A nanobody against a Bacillaceae CDI immunity protein

Let us begin with the surface the nanobody covers. On our target, a CDI immunity protein domain-containing protein from Bacillaceae, it is a patch of strands and loops where acidic side chains lie beside aromatic and aliphatic ones. Nothing here has been measured: the structures and every change in binding are computed predictions.

The target sequence is: MLQIDSKEEIKEFMETFFGNMGVNKFIRVLNEFKNRTGFGMENIHILFYNDFEEWDEFRCKENEVSLIMEYPAVAEDTIGYTDFLQLYIFLVAKSKNYILKQPELLEEINELLKEVKNAFGLE

The starting nanobody is: ELQLVESGGGLVQAGGSLTVSCAASGFTFGNMVMGWSRQAPGKERELVAGITADGSTYYADTVKGRFTISRDNAKNTLYLQMNSLKPEDTAMYYCARRFGKGGGDGKFYYWGQGTQVTVSG

Numbering runs sequentially along each chain, not by an antibody scheme. Mutations are always in the binder, and each variant is compared with the incumbent, the best design so far.

We start with tyrosine in place of Met32, leucine in place of Phe99 and alanine in place of Tyr109. Predicted binding is reduced. Originally, Met32 in CDR1 rests on target Glu70, while in CDR3 Phe99 meets target Glu53 and Trp55 and Tyr109 hydrogen-bonds to the backbone of target Asp51. The variant cannot be placed reliably, so we cannot apportion blame.

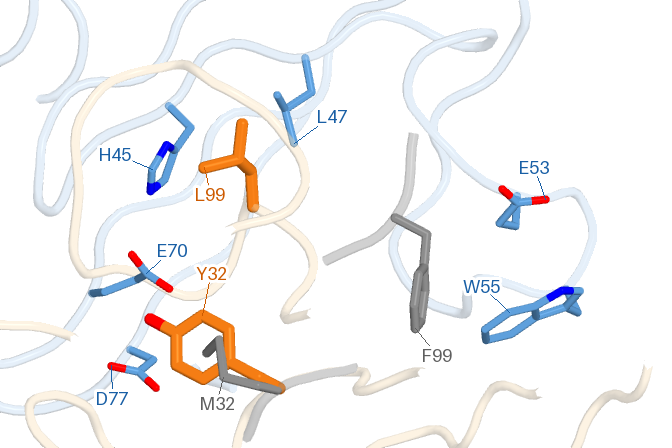
Leucine at 99 and tyrosine at 32, overlaid on the earlier pose near target Trp55 and Glu70, with old side chains gray, new ones orange and target residues blue. The close-ups each come from a single predicted structure, whose polar contacts are dashed; a bond that most other predictions lack is treated as absent in the text.

Serine in place of Ala53, in CDR2, is predicted to strengthen binding. The backbone hydrogen bond to target Glu57 remains, and the new hydroxyl also bonds to that residue, which probably explains the gain. This variant becomes the incumbent.

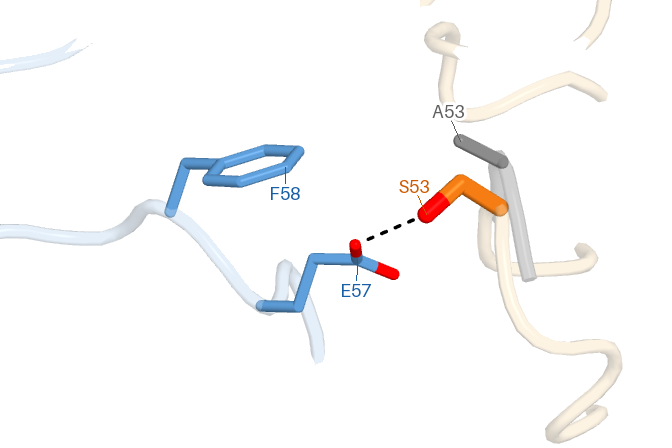
Serine in place of Ala53, with target Glu57 and Phe58.

With aspartate in place of Asn31, in CDR1, predicted affinity falls sharply. The asparagine touches target Met1 and hydrogen-bonds to target Asp77. The variant has no dependable pose, but exchanging an amide donor for a carboxylate plausibly turns that bond into repulsion.

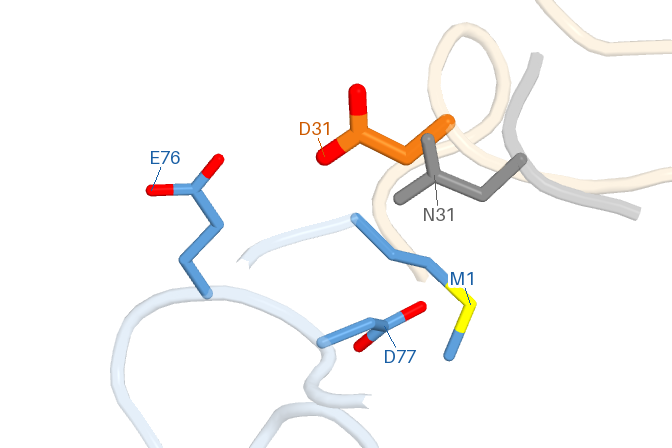
Aspartate in place of Asn31, with target Met1, Glu76 and Asp77.

Arginine in place of Lys107, in CDR3, leaves predicted binding essentially unchanged. Lysine only grazes target Glu42 and His45, whereas arginine hydrogen-bonds to the target's Asn43 and Glu42 backbone. Binder Phe108, however, loses contact with target Phe52 and Ile68, perhaps cancelling the benefit. Lysine stays.

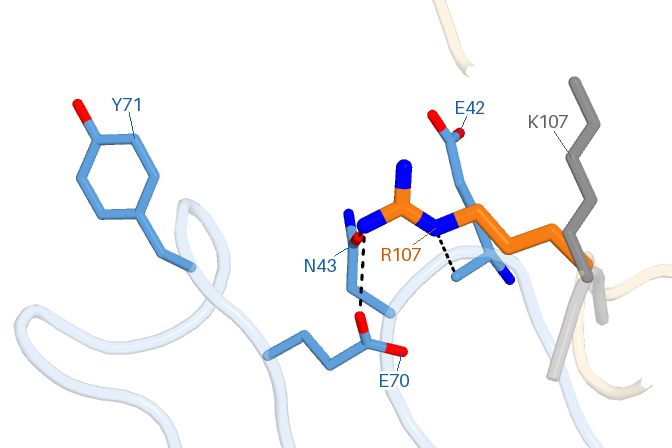
Arginine in place of Lys107, with target Glu42 and Asn43.

Now take arginine in place of Gly104, also in CDR3. Predicted affinity hardly moves. Glycine skims target Gly38 through Gly40, and in a shifted pose arginine finds no lasting partner. Extra positive charge is apparently not enough, and the mutation is dropped.

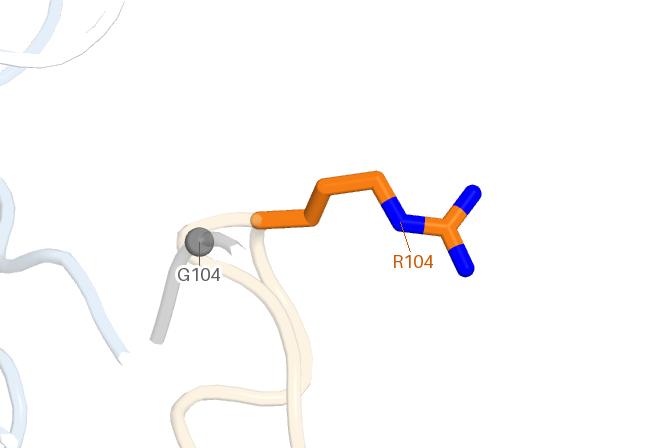
Arginine in place of Gly104, with the old binder overlaid on the new pose and no target residue near enough to draw.

Isoleucine in place of Ser53 is predicted to weaken binding. It reaches target Phe58 as the pose shifts, but the hydrogen bonds to target Glu57 disappear. Hydrophobic contact seems a poor substitute here.

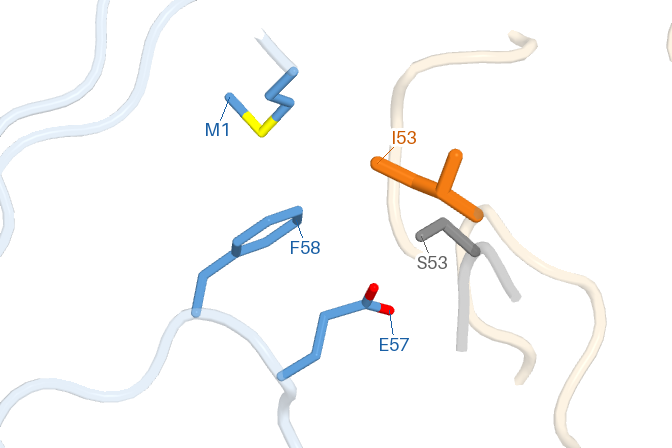
Isoleucine in place of Ser53, with target Met1, Glu57 and Phe58.

With leucine in place of Asn31, the modelled interface deteriorates badly, leaving no trustworthy pose. Leucine is similar in size but its side chain cannot hydrogen-bond to target Asp77. Since aspartate also fails, the amide itself appears to matter.

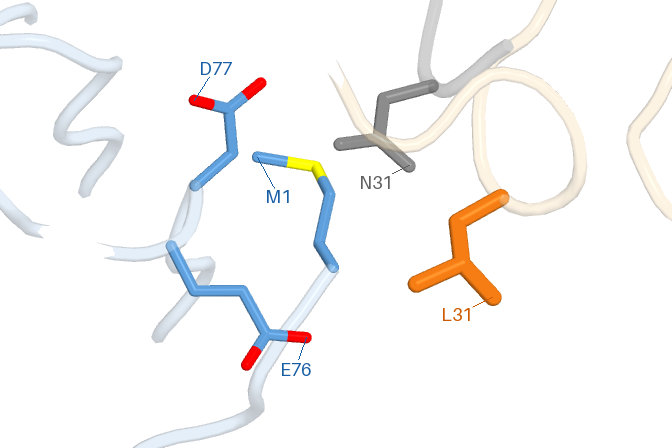
Leucine in place of Asn31, with target Met1, Glu76 and Asp77.

Next come threonine in place of Gly50, asparagine in place of Lys107 and tyrosine in place of Phe108. Predicted binding is greatly reduced. Gly50, in CDR2, and Lys107 touch the target only lightly, but Phe108 nestles against target His45, Leu47, Phe52 and Ile68, where a hydroxyl may fit poorly. Without a reliable pose, the cause stays open.

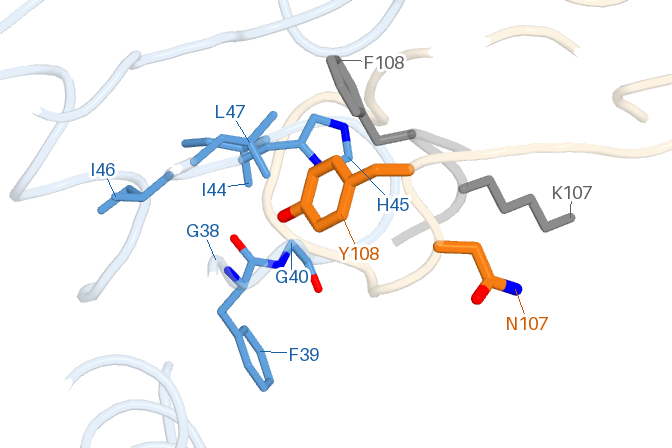
Tyrosine at 108 and asparagine at 107, overlaid on the earlier pose near target Phe39, His45 and Leu47.

Isoleucine in place of Gly50, alone, is predicted to impair binding severely. Glycine just brushes target Trp55. The variant cannot be positioned with confidence, but a branched side chain may take space that the indole ring needs.

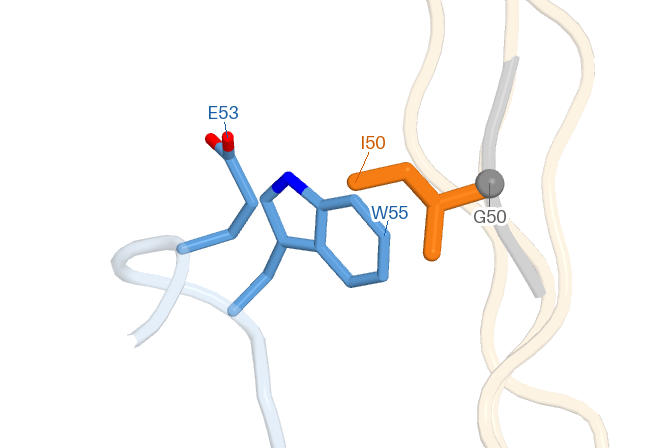
Isoleucine in place of Gly50, overlaid on the earlier pose near target Glu53 and Trp55.

Consider proline in place of Asp105, tyrosine in place of Phe108 and alanine in place of Tyr109. Predicted affinity falls steeply, and no pose is convincing. Proline can reproduce neither the salt bridges of Asp105 to target Lys25 and Arg28 nor, perhaps, its backbone bond to target Gly40. Phe108's packing and Tyr109's bond to target Asp51 are also at stake, so any of the mutations could be responsible.

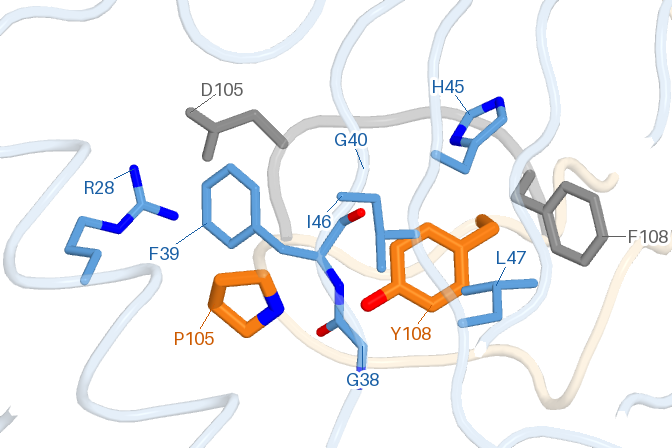
Tyrosine at 108 and proline at 105, with target Arg28, Gly40 and Leu47.

Now we have lysine in place of Asp54, histidine in place of Arg97 and tryptophan in place of Tyr109. The modelled interface improves, giving a new incumbent. In CDR2, lysine removes a negative charge beside target Glu57. In CDR3, histidine gives up a salt bridge to target Glu70, and tryptophan lies against target Trp55 where tyrosine engaged target Asp51. The pose shifts, and binder Phe99 leaves the target's Glu53 and Trp55, now sitting among its Leu47, Phe52, Phe58 and Ile68. Reduced repulsion and aromatic packing may both help, but this variant cannot separate them.

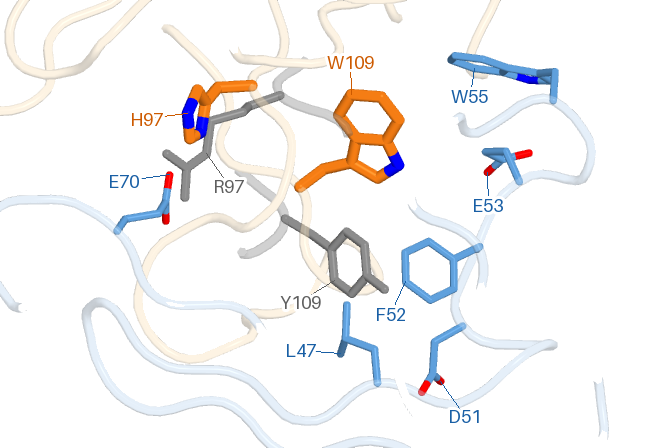
Tryptophan at 109 and histidine at 97, with target Asp51, Trp55 and Glu70.

Aspartate in place of Thr52, asparagine in place of Gly100 and alanine in place of Trp109 are together predicted to weaken binding greatly. With no credible new pose, we reason from the old: aspartate would put an acid in CDR2 against target Glu57, asparagine might disturb CDR3's backbone bond to target His45, and alanine removes the ring on target Trp55.

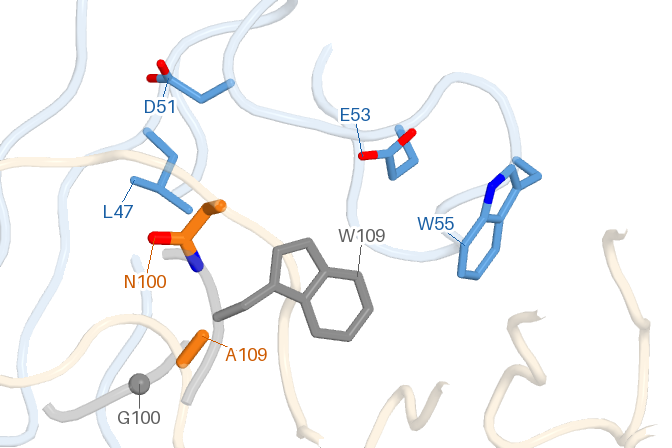
Asparagine at 100 and alanine at 109, overlaid on the earlier pose near target Leu47 and Trp55.

With isoleucine in place of Asn31, arginine in place of Phe99 and alanine in place of Gly103, predicted affinity falls dramatically and the pose is uncertain. Gly103 scarcely reaches target Gly40. Likelier causes are losing the amide that bonds to target Asp77 and putting a charge into Phe99's hydrophobic seat.

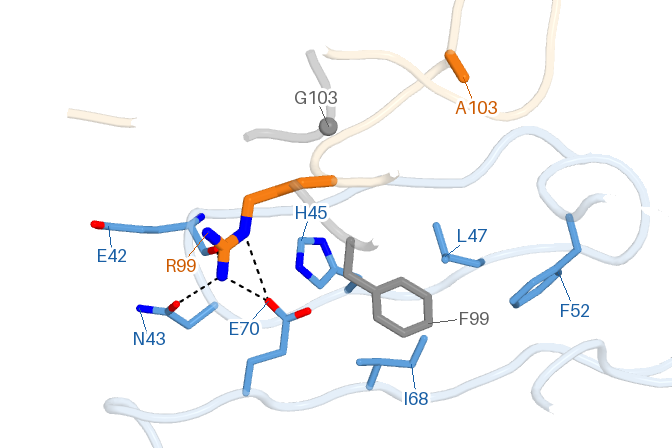
Arginine at 99 and alanine at 103, with target Leu47, Phe52 and Ile68.

Tyrosine in place of Trp109 is predicted to impair binding. Tryptophan leans on target Trp55, whereas tyrosine only grazes target Glu53. The pose shifts, and binder Arg98 and Gly100 lose hydrogen bonds. The larger ring thus seems to contribute in its own right, perhaps by positioning CDR3.

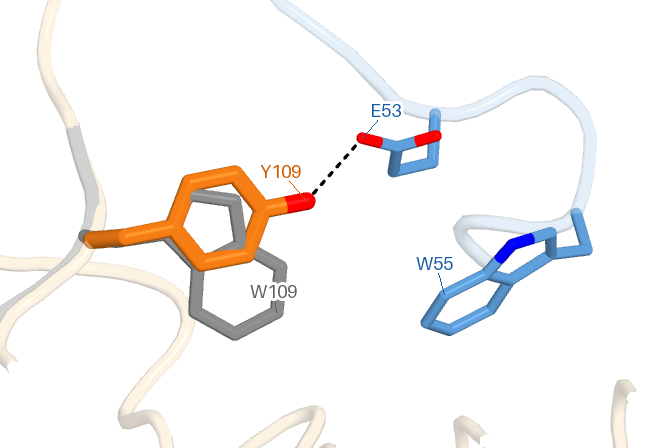
Tyrosine in place of Trp109, with target Glu53 and Trp55.

With lysine in place of Arg98, in CDR3, predicted affinity rises. Lysine keeps the hydrogen bond to the backbone of target Asp51 and trades a salt bridge with target Asp56 for packing against target Phe52. Binder Trp109 also gains a hydrogen bond to target Glu53. The slimmer side chain may fit better, and it is carried forward.

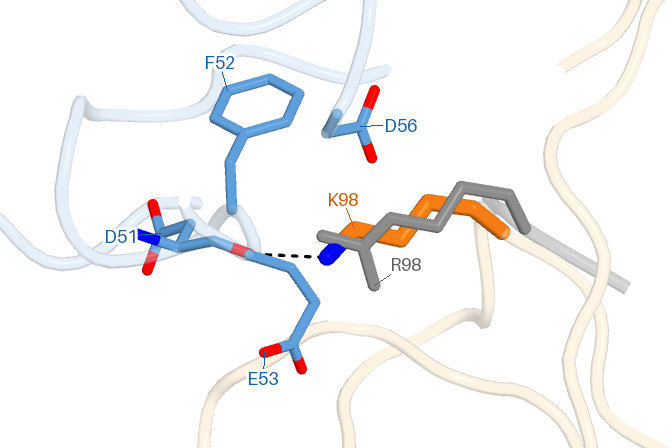
Lysine in place of Arg98, with target Asp51, Phe52, Glu53 and Asp56.

Take lysine in place of Asn31, valine in place of Gly50 and arginine in place of Ser53. The modelled interface deteriorates severely, with no reliable pose. The mutations replace short hydrogen-bonding partners of target Asp77 and Glu57 and add bulk beside target Trp55. Complementary charge apparently does not compensate.

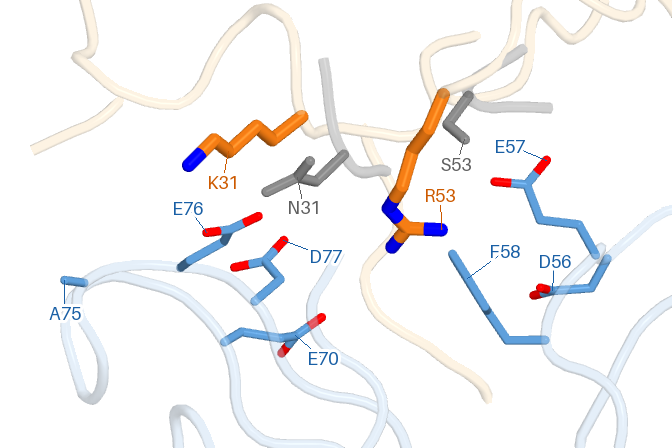
Arginine at 53 and lysine at 31, with target Glu57 and Asp77.

With proline in place of Asp105, alone, predicted binding is reduced. In this incumbent the aspartate has no persistent target contact, and proline merely brushes target Thr37, so local contacts do not explain the result. Binder Phe99 loses target Phe52 and binder Trp109 loses target Glu53, which suggests a change in loop shape.

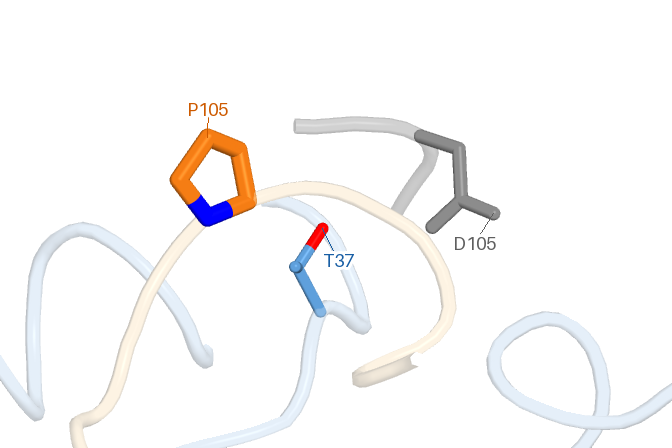
Proline in place of Asp105, with the old binder overlaid on the new pose near target Thr37.

Tyrosine in place of Trp109, now alongside Lys98, is predicted to weaken binding greatly. Tryptophan hydrogen-bonds to target Glu53 and lies against it and target Trp55; tyrosine holds no steady contact. The pose shifts and binder Gly100 again loses target His45, supporting a role for tryptophan in seating the loop.

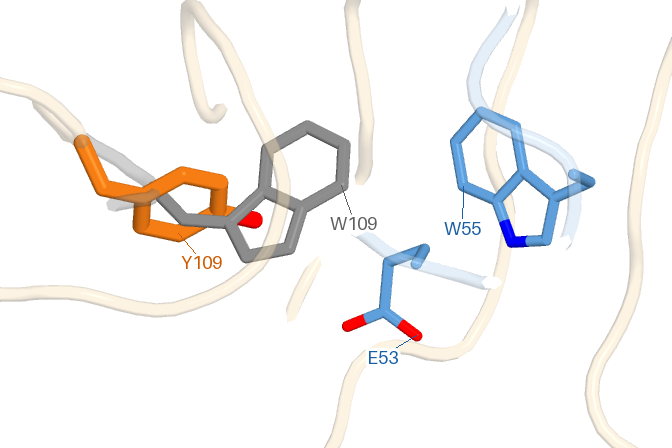
Tyrosine in place of Trp109, beside target Glu53 and Trp55.

The best design overall carries Ser53, Lys54, His97, Lys98 and Trp109, and its predicted binding is greatly improved over the start. Its sequence is: ELQLVESGGGLVQAGGSLTVSCAASGFTFGNMVMGWSRQAPGKERELVAGITSKGSTYYADTVKGRFTISRDNAKNTLYLQMNSLKPEDTAMYYCAHKFGKGGGDGKFWYWGQGTQVTVSG

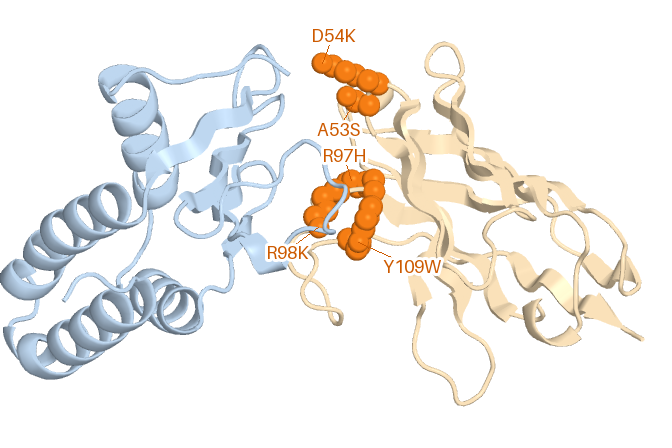
The final complex, with the target pale blue, the binder pale orange and side chains that differ from the start as orange spheres.

So what does this target want? The predictions favor aromatic side chains in CDR3: tryptophan at 109 against target Glu53 and Trp55, and phenylalanines at 99 and 108 around target Leu47, although those two are only changed alongside other mutations. Binder Val33, Leu47, Thr52 and Tyr58 complete the packing around target Trp55. For the acidic loops, they favor short, neutral hydrogen-bond donors, asparagine at 31 for target Asp77 and serine at 53 for target Glu57. At 98 they prefer lysine to arginine, beside target Asp51 and Phe52.

They argue against branched side chains at binder position 50, losing the amide at 31, isoleucine at 53, proline at 105, a smaller ring at 109 and, less certainly, acids facing target Glu57. Even on this acidic surface, they favor a good fit over simply adding positive charge.